# Mutations in a minibinder against a bacterial calcium-binding protein

The target was a bacterial calcium-binding protein.

Target sequence: MDPDDARSEYQGWWIYIDPDEHLVELVDLDLDLDTLCDLLRCDATDLIELNEPFLGYVDGEGEWQERQTRWYLQGRECWGPMVVFRYLSEEEGPGSCSYEDLEQFEEWVDFY

Starting binder sequence: MKMLKKLVKLIFFPFGLEPEDAKEVDIKDYNVDLKLFKGKRIIAAFEFEDFGLVIVENKNGNYGVYKFDKETGEAKYVMRIPKEAQ

Here is the predicted structure of the unmutated complex.
């Protein structure tokens, strides 16, 4: 990739959680609203605050209605898939997760 | 323009937009049906090359975002952000 062309979307590594597949994985993709909604299987998204510095996107079309799978993140009840990213500073804005973050989320996630 | 730095960055993030490129506009200058915003407070509206965004405050204090077509005024609710992000 040409460095001068790098800034069209937010390139990065995100944590994708799919409770239907029991997946917690680090994905490498350019994040945009269409991709985000495809991963979350929705037409609109909600942003939620997680433990600092993490934020998560979830299905925003109404809360948890369509028999979305319940799961827990450190005891916090969650429903359906989630896409996680970091927000550490205002100068950088949203940023990538690391493999260490993935290991942490694998410990934090309880699909039951 | 009202510059809620964190809020605008979080809203623009999934569109690939930079706050510096935002042009604040008056939503009444477009064909958007204002009844879509009934019961909500319009915080700001922005115009970009291909579309516009409207940021509203919902009754519970969270923020909502609508994407609108600049020519037709068709608008769709696309995002909600907690008020702590402000």
């Amino acid at each position: 990739m040409d460095p001068d062309d790098a800034r069209s979307e937010y390139q990065g590594w995100w944590i994708y959680i799919d409770p239907d597949e029991h997946l917690v994985e680090l994905v490498d993709l350019d994040l945009d609203l269409d991709t985000l909604c495809d991963l979350l299987r929705c037409d609109a998204t909600d942003l939620i605050e997680l433990n600092e510095p993490f934020l998560g996107y979830v299905d925003g079309e109404g809360e948890w209605q369509e028999r979305q799978t319940r799961w827990y993140l450190q005891g916090r009840e969650c429903w359906g898939p989630m896409v996680v990213f970091r927000y550490l500073s205002e100068e950088e804005g949203p940023g990538s997760c690391s493999y260490e973050d993935l290991e942490q989320f694998e410990e934090w996630v309880d699909f039951y | 323009m009202k510059m809620l730095k964190k809020l605008v960055k979080l809203i623009f993030f999934p569109f690939g937009l930079e706050p510096e490129d935002a042009k604040e506009v008056d939503i009444k200058d477009y064909n958007v049906d204002l009844k879509l915003f009934k019961g909500k407070r319009i915080i700001a509206a922005f115009e970009f090359e291909d579309f516009g965004l409207v940021i509203v405050e919902n009754k519970n204090g969270n923020y909502g975002v609508y994407k609108f077509d600049k020519e037709t005024g068709e608008a769709k609710y696309v995002m909600r952000i907690p008020k702590e992000a402000q």

All structures and binding outcomes here were predicted by computation, not measured.

## 1. F13I/F15L

The binder variant F13I/F15L was predicted to bind worse than the starting design, which remained the working design. In the binder's first helix, F13 had rested against target W14, L31, F85 and P94, and F15 against target L33. The variant could not be placed reliably on the target. Smaller aliphatic side chains may have covered this hydrophobic surface less well than the rings, but neither mutation was tested alone.

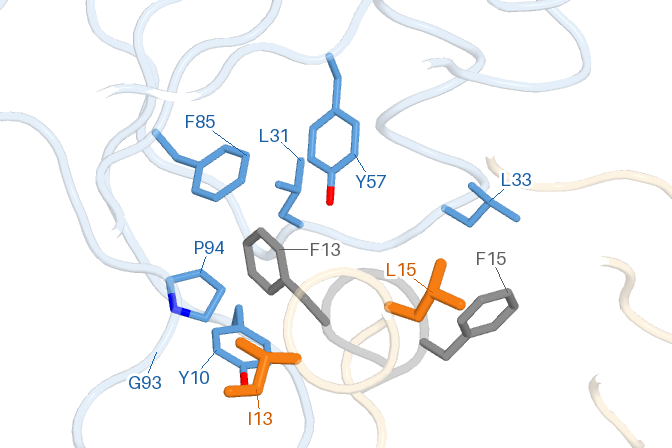
F13I/F15L laid onto the earlier design's pose, with old side chains gray, new ones orange and target residues, including L31, L33, F85 and P94, blue. In every panel, a dashed line is a polar contact in that particular model; only those that persist from model to model count as bonds in the text.

## 2. E71K

E71K left predicted binding about the same and was not kept. Neither glutamate nor lysine at this binder loop position made a lasting contact with the target, which probably explains why reversing the charge mattered so little.

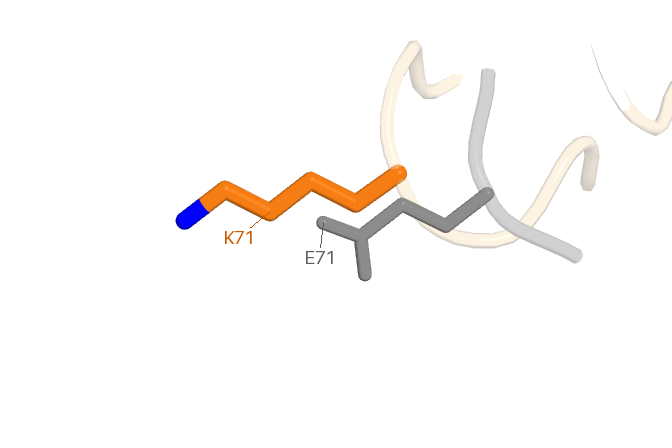
E71K, with no target residue near enough to be drawn.

## 3. E18D

With E18D, expected affinity was essentially unchanged, and the working design retained glutamate. This binder loop residue had made no consistent target contact, whereas the shorter aspartate lay near the like charge of target E9. The mutation preserved the negative charge, and any added repulsion appeared to cost little.

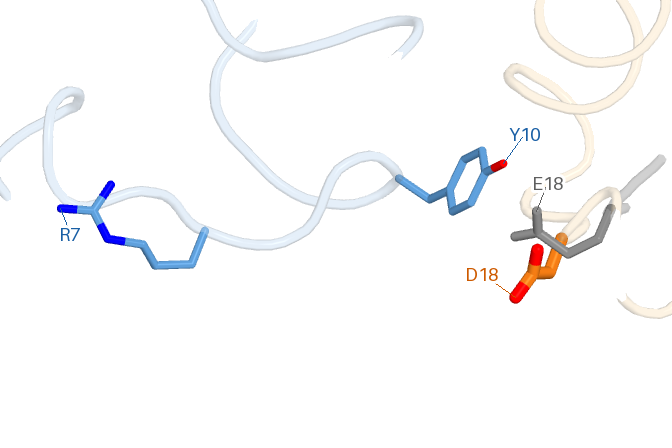
E18D beside target R7 and Y10.

## 4. Y77H

Y77H was predicted to bind better and entered the working design. In the binder's fourth strand, tyrosine and histidine alike only grazed target D43 and A44. Elsewhere, binder A85 came to rest against target E49, and binder E18 lay near the like charge of target E9. The smaller ring may have let the binder settle differently, but the local contacts did not explain the gain.

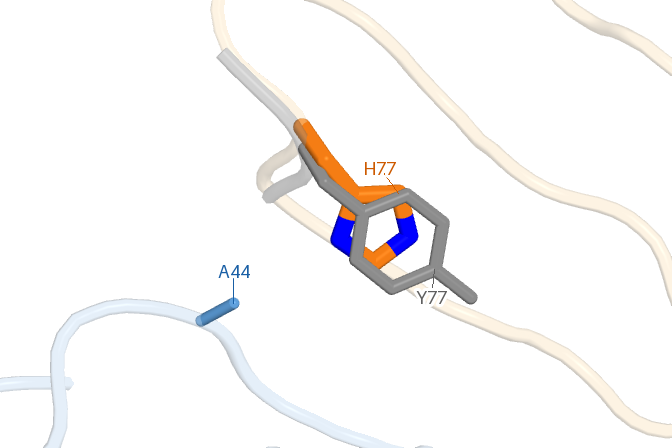
Y77H next to target A44.

## 5. P14Y/R80K

P14Y/R80K was expected to reduce affinity sharply and was discarded. Binder P14, in the first helix, had formed a backbone hydrogen bond with target L33. Binder R80, in the fourth strand, had paired its backbone with target T45 and L47, formed a salt bridge with D46 and hydrogen-bonded to the G60 backbone. No dependable pose emerged for the variant. Tyrosine may have been too bulky, and lysine lacks arginine's broad hydrogen-bonding group, so either could have contributed.

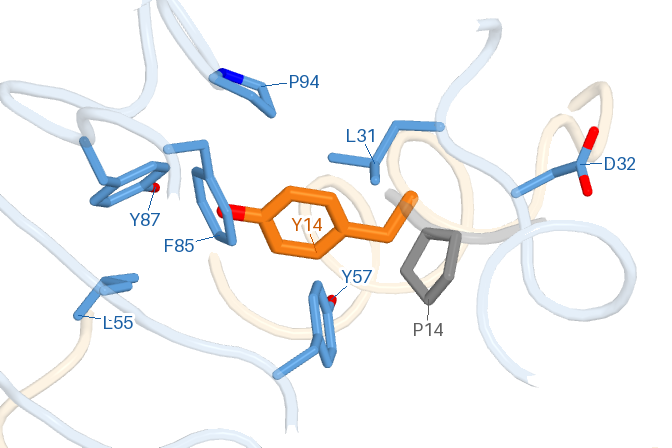
P14Y among target residues including L31, D32, Y57 and F85.

## 6. K9F

K9F made no appreciable difference to predicted binding and was not carried forward. In the binder's first helix, K9 had hydrogen-bonded to the backbone of target E90 and E91. Phenylalanine gave up those bonds and lay against target G93 and P94 instead, suggesting a roughly even trade of polar contacts for ring packing.

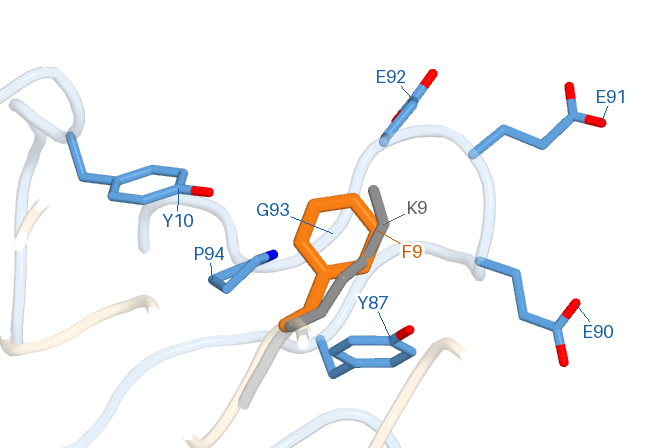
K9F with target Y10, Y87 and the stretch from E90 to P94.

## 7. K9H/A85L

K9H/A85L was expected to enhance affinity, and both mutations joined the working design. Binder H9 kept the hydrogen bond to the target E90 backbone, lost the one to E91 and packed against G93. Near the binder's C-terminus, L85 reached target L47 as well as E49, which alanine had already touched. Binder L10 also gained contact with target L55, and binder P14 with target L33. Broader packing plausibly helped, although the credit could not be divided between the mutations.

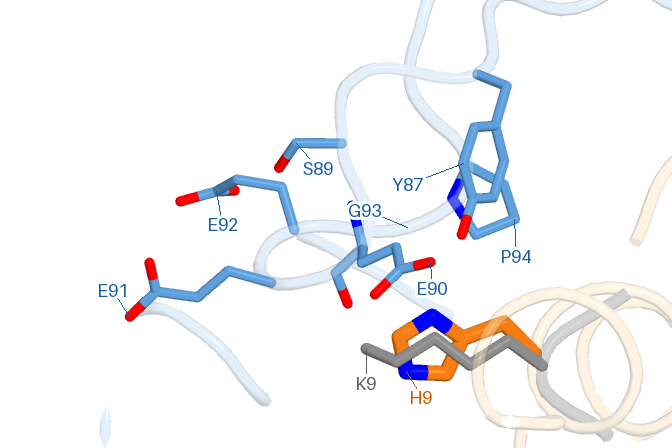
K9H with target Y87 and the stretch from S89 to P94.

## 8. L10I

The L10I variant was predicted to bind worse, so leucine stayed. From the binder's first helix, L10 had contacted target L47, L55, F85 and Y87. Isoleucine lost F85 while keeping the others, and added a backbone hydrogen bond to target Y57. Since the two side chains are the same size, shape was the likely cause: isoleucine branches closer to the backbone and may have fitted this hydrophobic patch less well.

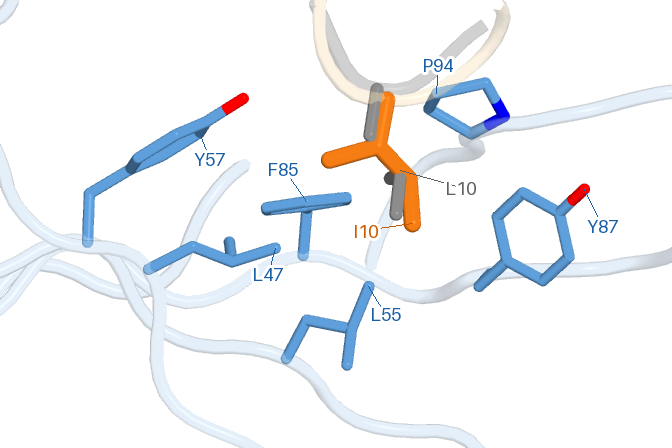
L10I among target residues including L47, L55, Y57, F85 and Y87.

## 9. F15W/G16V

Much worse binding was predicted for F15W/G16V, and the pair was dropped. Binder F15 had leaned on target L33, while the backbone of G16, in the following loop, had hydrogen-bonded to target Y10. The variant's placement was too uncertain to assign new contacts. Tryptophan may have crowded the site, or valine may have resisted a backbone conformation open to glycine.

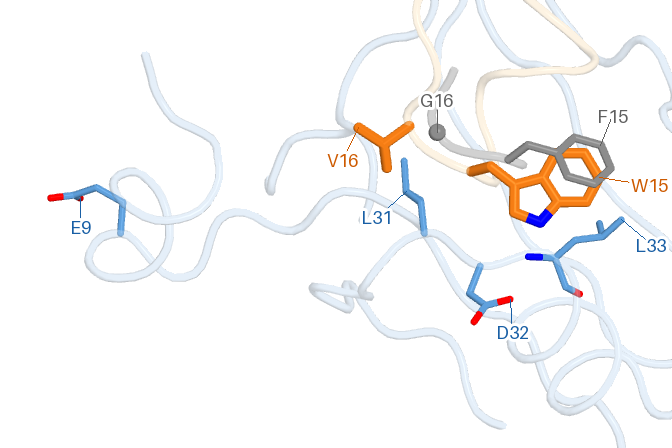
F15W/G16V near target E9, L31, D32 and L33.

## 10. K5F/F15Y

K5F/F15Y was expected to reduce affinity greatly, leaving the working design as it was. In the binder's first helix, K5 had only brushed target E90, while F15 had packed against target L33. Modelling found no convincing arrangement for this variant. A hydroxyl may be unwelcome beside that leucine. Every replacement of F15 fared poorly, though each came with a second mutation that could have been responsible.

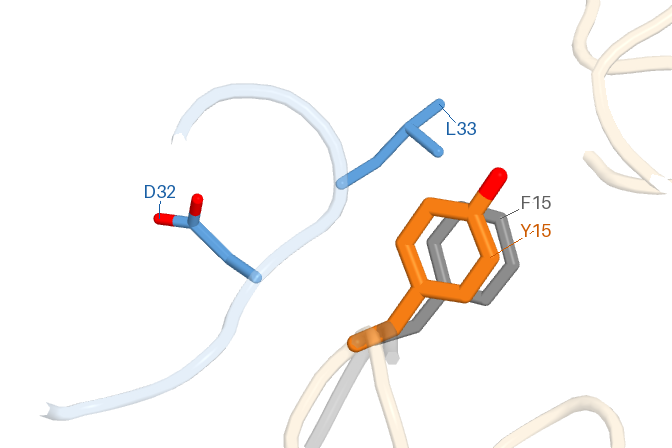
F15Y beside target D32 and L33.

## 11. F13Y/H77F

F13Y/H77F was predicted to bind worse and was set aside. Binder F13 had nestled among target W14, L31, Y57, F85 and P94, whereas tyrosine lay against target Y10, G93 and P94. Binder F77 packed against target A44, which histidine had only skimmed. Binder K6 gained contact with target E90, but binder H9 and L10 lost target G93 and F85, respectively. The cost of burying a hydroxyl may have displaced ring 13 from its pocket, although H77F could also have contributed.

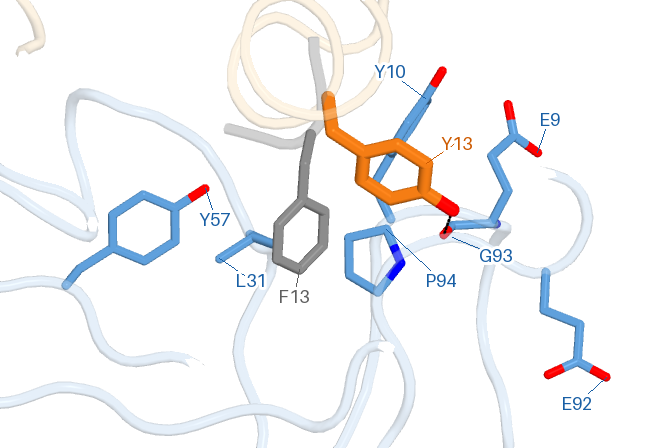
F13Y with target residues including Y10, L31, Y57, G93 and P94.

## 12. H9K/H77K

Reduced affinity was expected from H9K/H77K, so both histidines were retained. Binder K9 again hydrogen-bonded to the backbone of target E90 and E91, but lacked histidine's packing against G93. Binder residue 77 remained at the fringe of target D43 and A44. Binder K6 picked up target E90, while binder P14 lost its packing against target L33. Extra positive charge was apparently not enough to help, even on this acidic target.

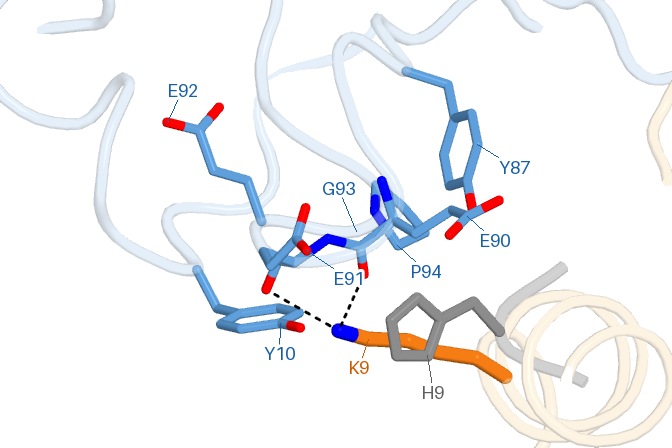
H9K with target Y10, Y87 and residues E90 through P94.

## 13. P14L

P14L was predicted to bind far worse and was rejected. Binder P14 had combined a backbone hydrogen bond to target L33 with packing against L33 and Y57. With leucine, no reliable binding pose was found. This single mutation tied the loss to position 14, where proline's compact ring probably both fitted the surface and held the backbone in place for its hydrogen bond.

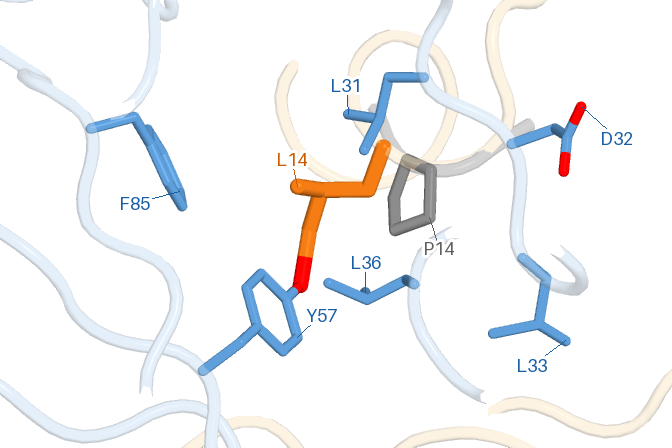
P14L among target residues including L33, L36 and Y57.

## 14. I55V/E84S

I55V/E84S was expected to enhance affinity and became the working design. Binder residue 55, in the second strand, made no persistent target contact in either form. In the binder's C-terminal loop, E84 had scarcely touched target E49, whereas serine hydrogen-bonded to it. Binder H9 also gained target P94, while binder P14 lost its packing against target L33. Replacing a like charge with a hydrogen-bond donor offered the simplest explanation, but E84S was not tested alone.

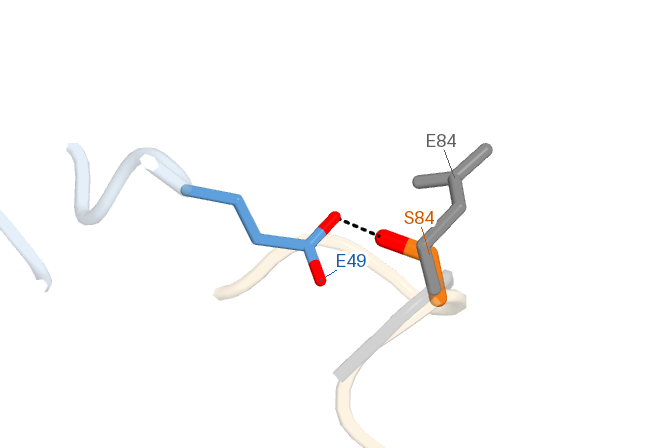
E84S beside target E49.

## 15. V8L

Better binding was predicted for V8L, which was carried forward. Neither valine nor leucine at this site in the binder's first helix engaged the target steadily. However, binder H9 gained packing against target Y87, and binder P14 regained it against target L33. The benefit was presumably indirect: leucine favors helices more than valine does and may have steadied the segment bearing these interface residues.

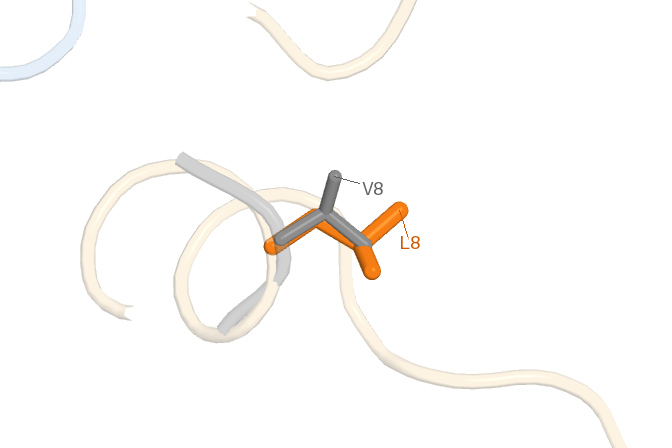
V8L, with no target residue within drawing distance.

## 16. P14D/D21E

P14D/D21E was predicted to bind much worse and was not adopted. Binder D14 kept the backbone bond to target L33 and the packing against Y57, and added hydrogen bonds to T45 and Y57, but no longer packed against L33. Binder loop residue 21 lost a glancing contact with target M1. Binder H9 also lost target Y87 and P94, and binder M79 lost target T45. The new bonds may not have repaid the cost of removing proline and putting a charge beside hydrophobic residues.

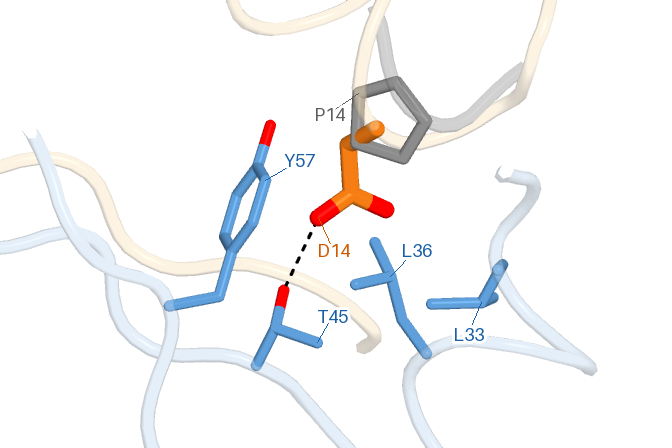
P14D with target L33, L36, T45 and Y57.

## 17. G16N/L17V

Predicted affinity held about level with G16N/L17V, and neither mutation was kept. In this binder loop, N16 packed against target Y10, which glycine had only grazed. Binder V17 preserved leucine's backbone hydrogen bond to target Y10 but lost its contact with M1, and binder P14 lost target Y57. The gains and losses may have cancelled.

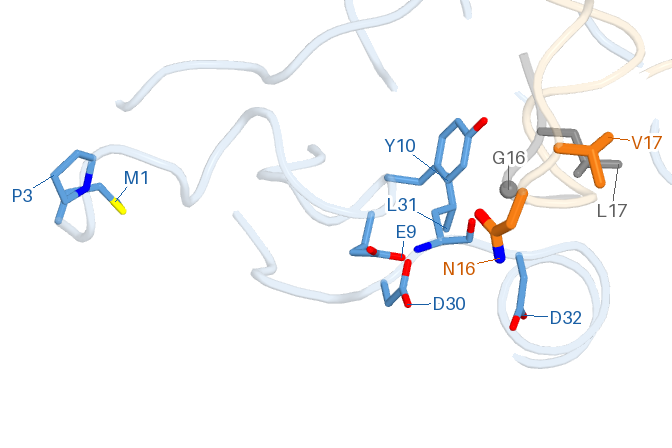
G16N/L17V near target residues including M1, P3, E9 and Y10.

## 18. E18K

E18K was predicted to bind about as well as the working design, which kept glutamate. Binder E18 had sat near the like charge of target E9, whereas lysine lay against target Y10. Relieving that apparent repulsion brought no clear benefit, perhaps because water already screened the charges around this loop.

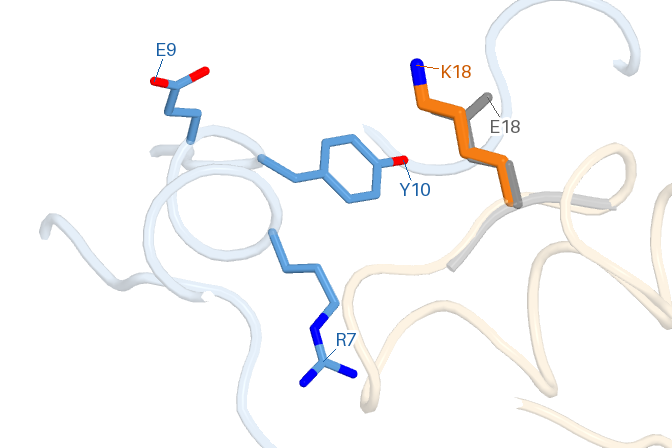
E18K alongside target R7, E9 and Y10.

## 19. L4S/L17R

L4S/L17R was expected to enhance affinity, and both loop mutations were adopted. Binder residue 4 had no stable target contact before or after. Binder L17 had packed against target M1 and made a backbone hydrogen bond to Y10, while arginine only brushed Y10. The contacts therefore did not explain the gain. Longer-range attraction to the acidic target was one possibility, but the two mutations were not separated.

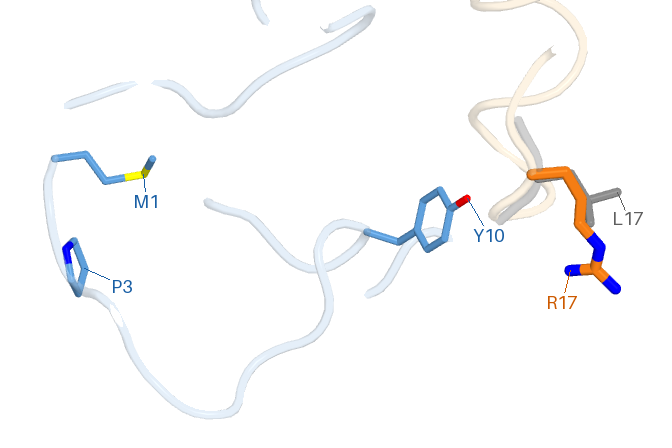
L17R near target M1, P3 and Y10.

## The final design

The best design overall carried L4S/V8L/K9H/L17R/I55V/Y77H/E84S/A85L. It was predicted to bind far better than the starting design, and its interface was modelled with confidence.

Final binder sequence: MKMSKKLLHLIFFPFGREPEDAKEVDIKDYNVDLKLFKGKRIIAAFEFEDFGLVVVENKNGNYGVYKFDKETGEAKHVMRIPKSLQ

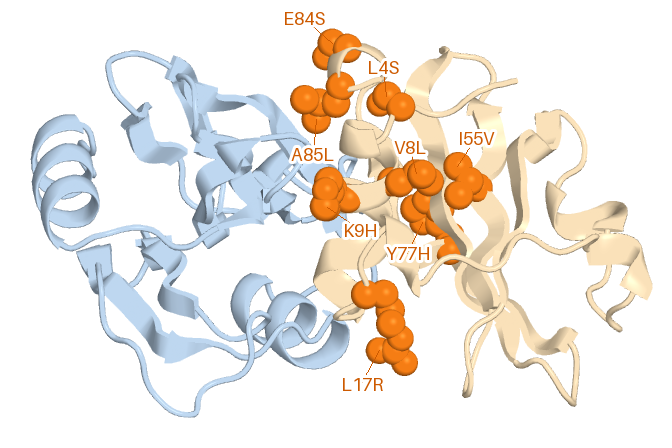
The whole final complex, with the target pale blue, the binder pale orange and side chains that differ from the start as orange spheres.

## What the target wants from a binder

The predictions favored a closely fitted hydrophobic face on the binder's first helix: leucine at 10 against target L47, L55 and F85, phenylalanine at 13 among target W14, L31, Y57, F85 and P94, and proline at 14 and phenylalanine at 15 against target L33. Beside these, the best designs had histidine at 9, which both hydrogen-bonded to the target E90 backbone and packed against Y87, G93 and P94.

The binder's fourth strand supplied a second anchor. V78 and R80 paired with the target backbone at T45 and L47, and the arginine formed a salt bridge with target D46. Binder I81 and P82 covered target L47. Further along, the favored designs had a small hydrogen-bond donor, serine, at 84 facing target E49, and leucine at 85 extending the hydrophobic contact. Leucine at 8 and histidine at 77 each improved predicted binding with little or no direct contact.

The predictions argued most strongly against replacing binder P14, and also against a β-branched isoleucine at 10. Variants with aliphatic, larger or hydroxyl-bearing replacements for the phenylalanines at 13 or 15 all fared worse, though always as double mutants. Reversing the charge at binder 18 or 71 made little difference, so the target's acidity alone was a poor guide to choosing mutations.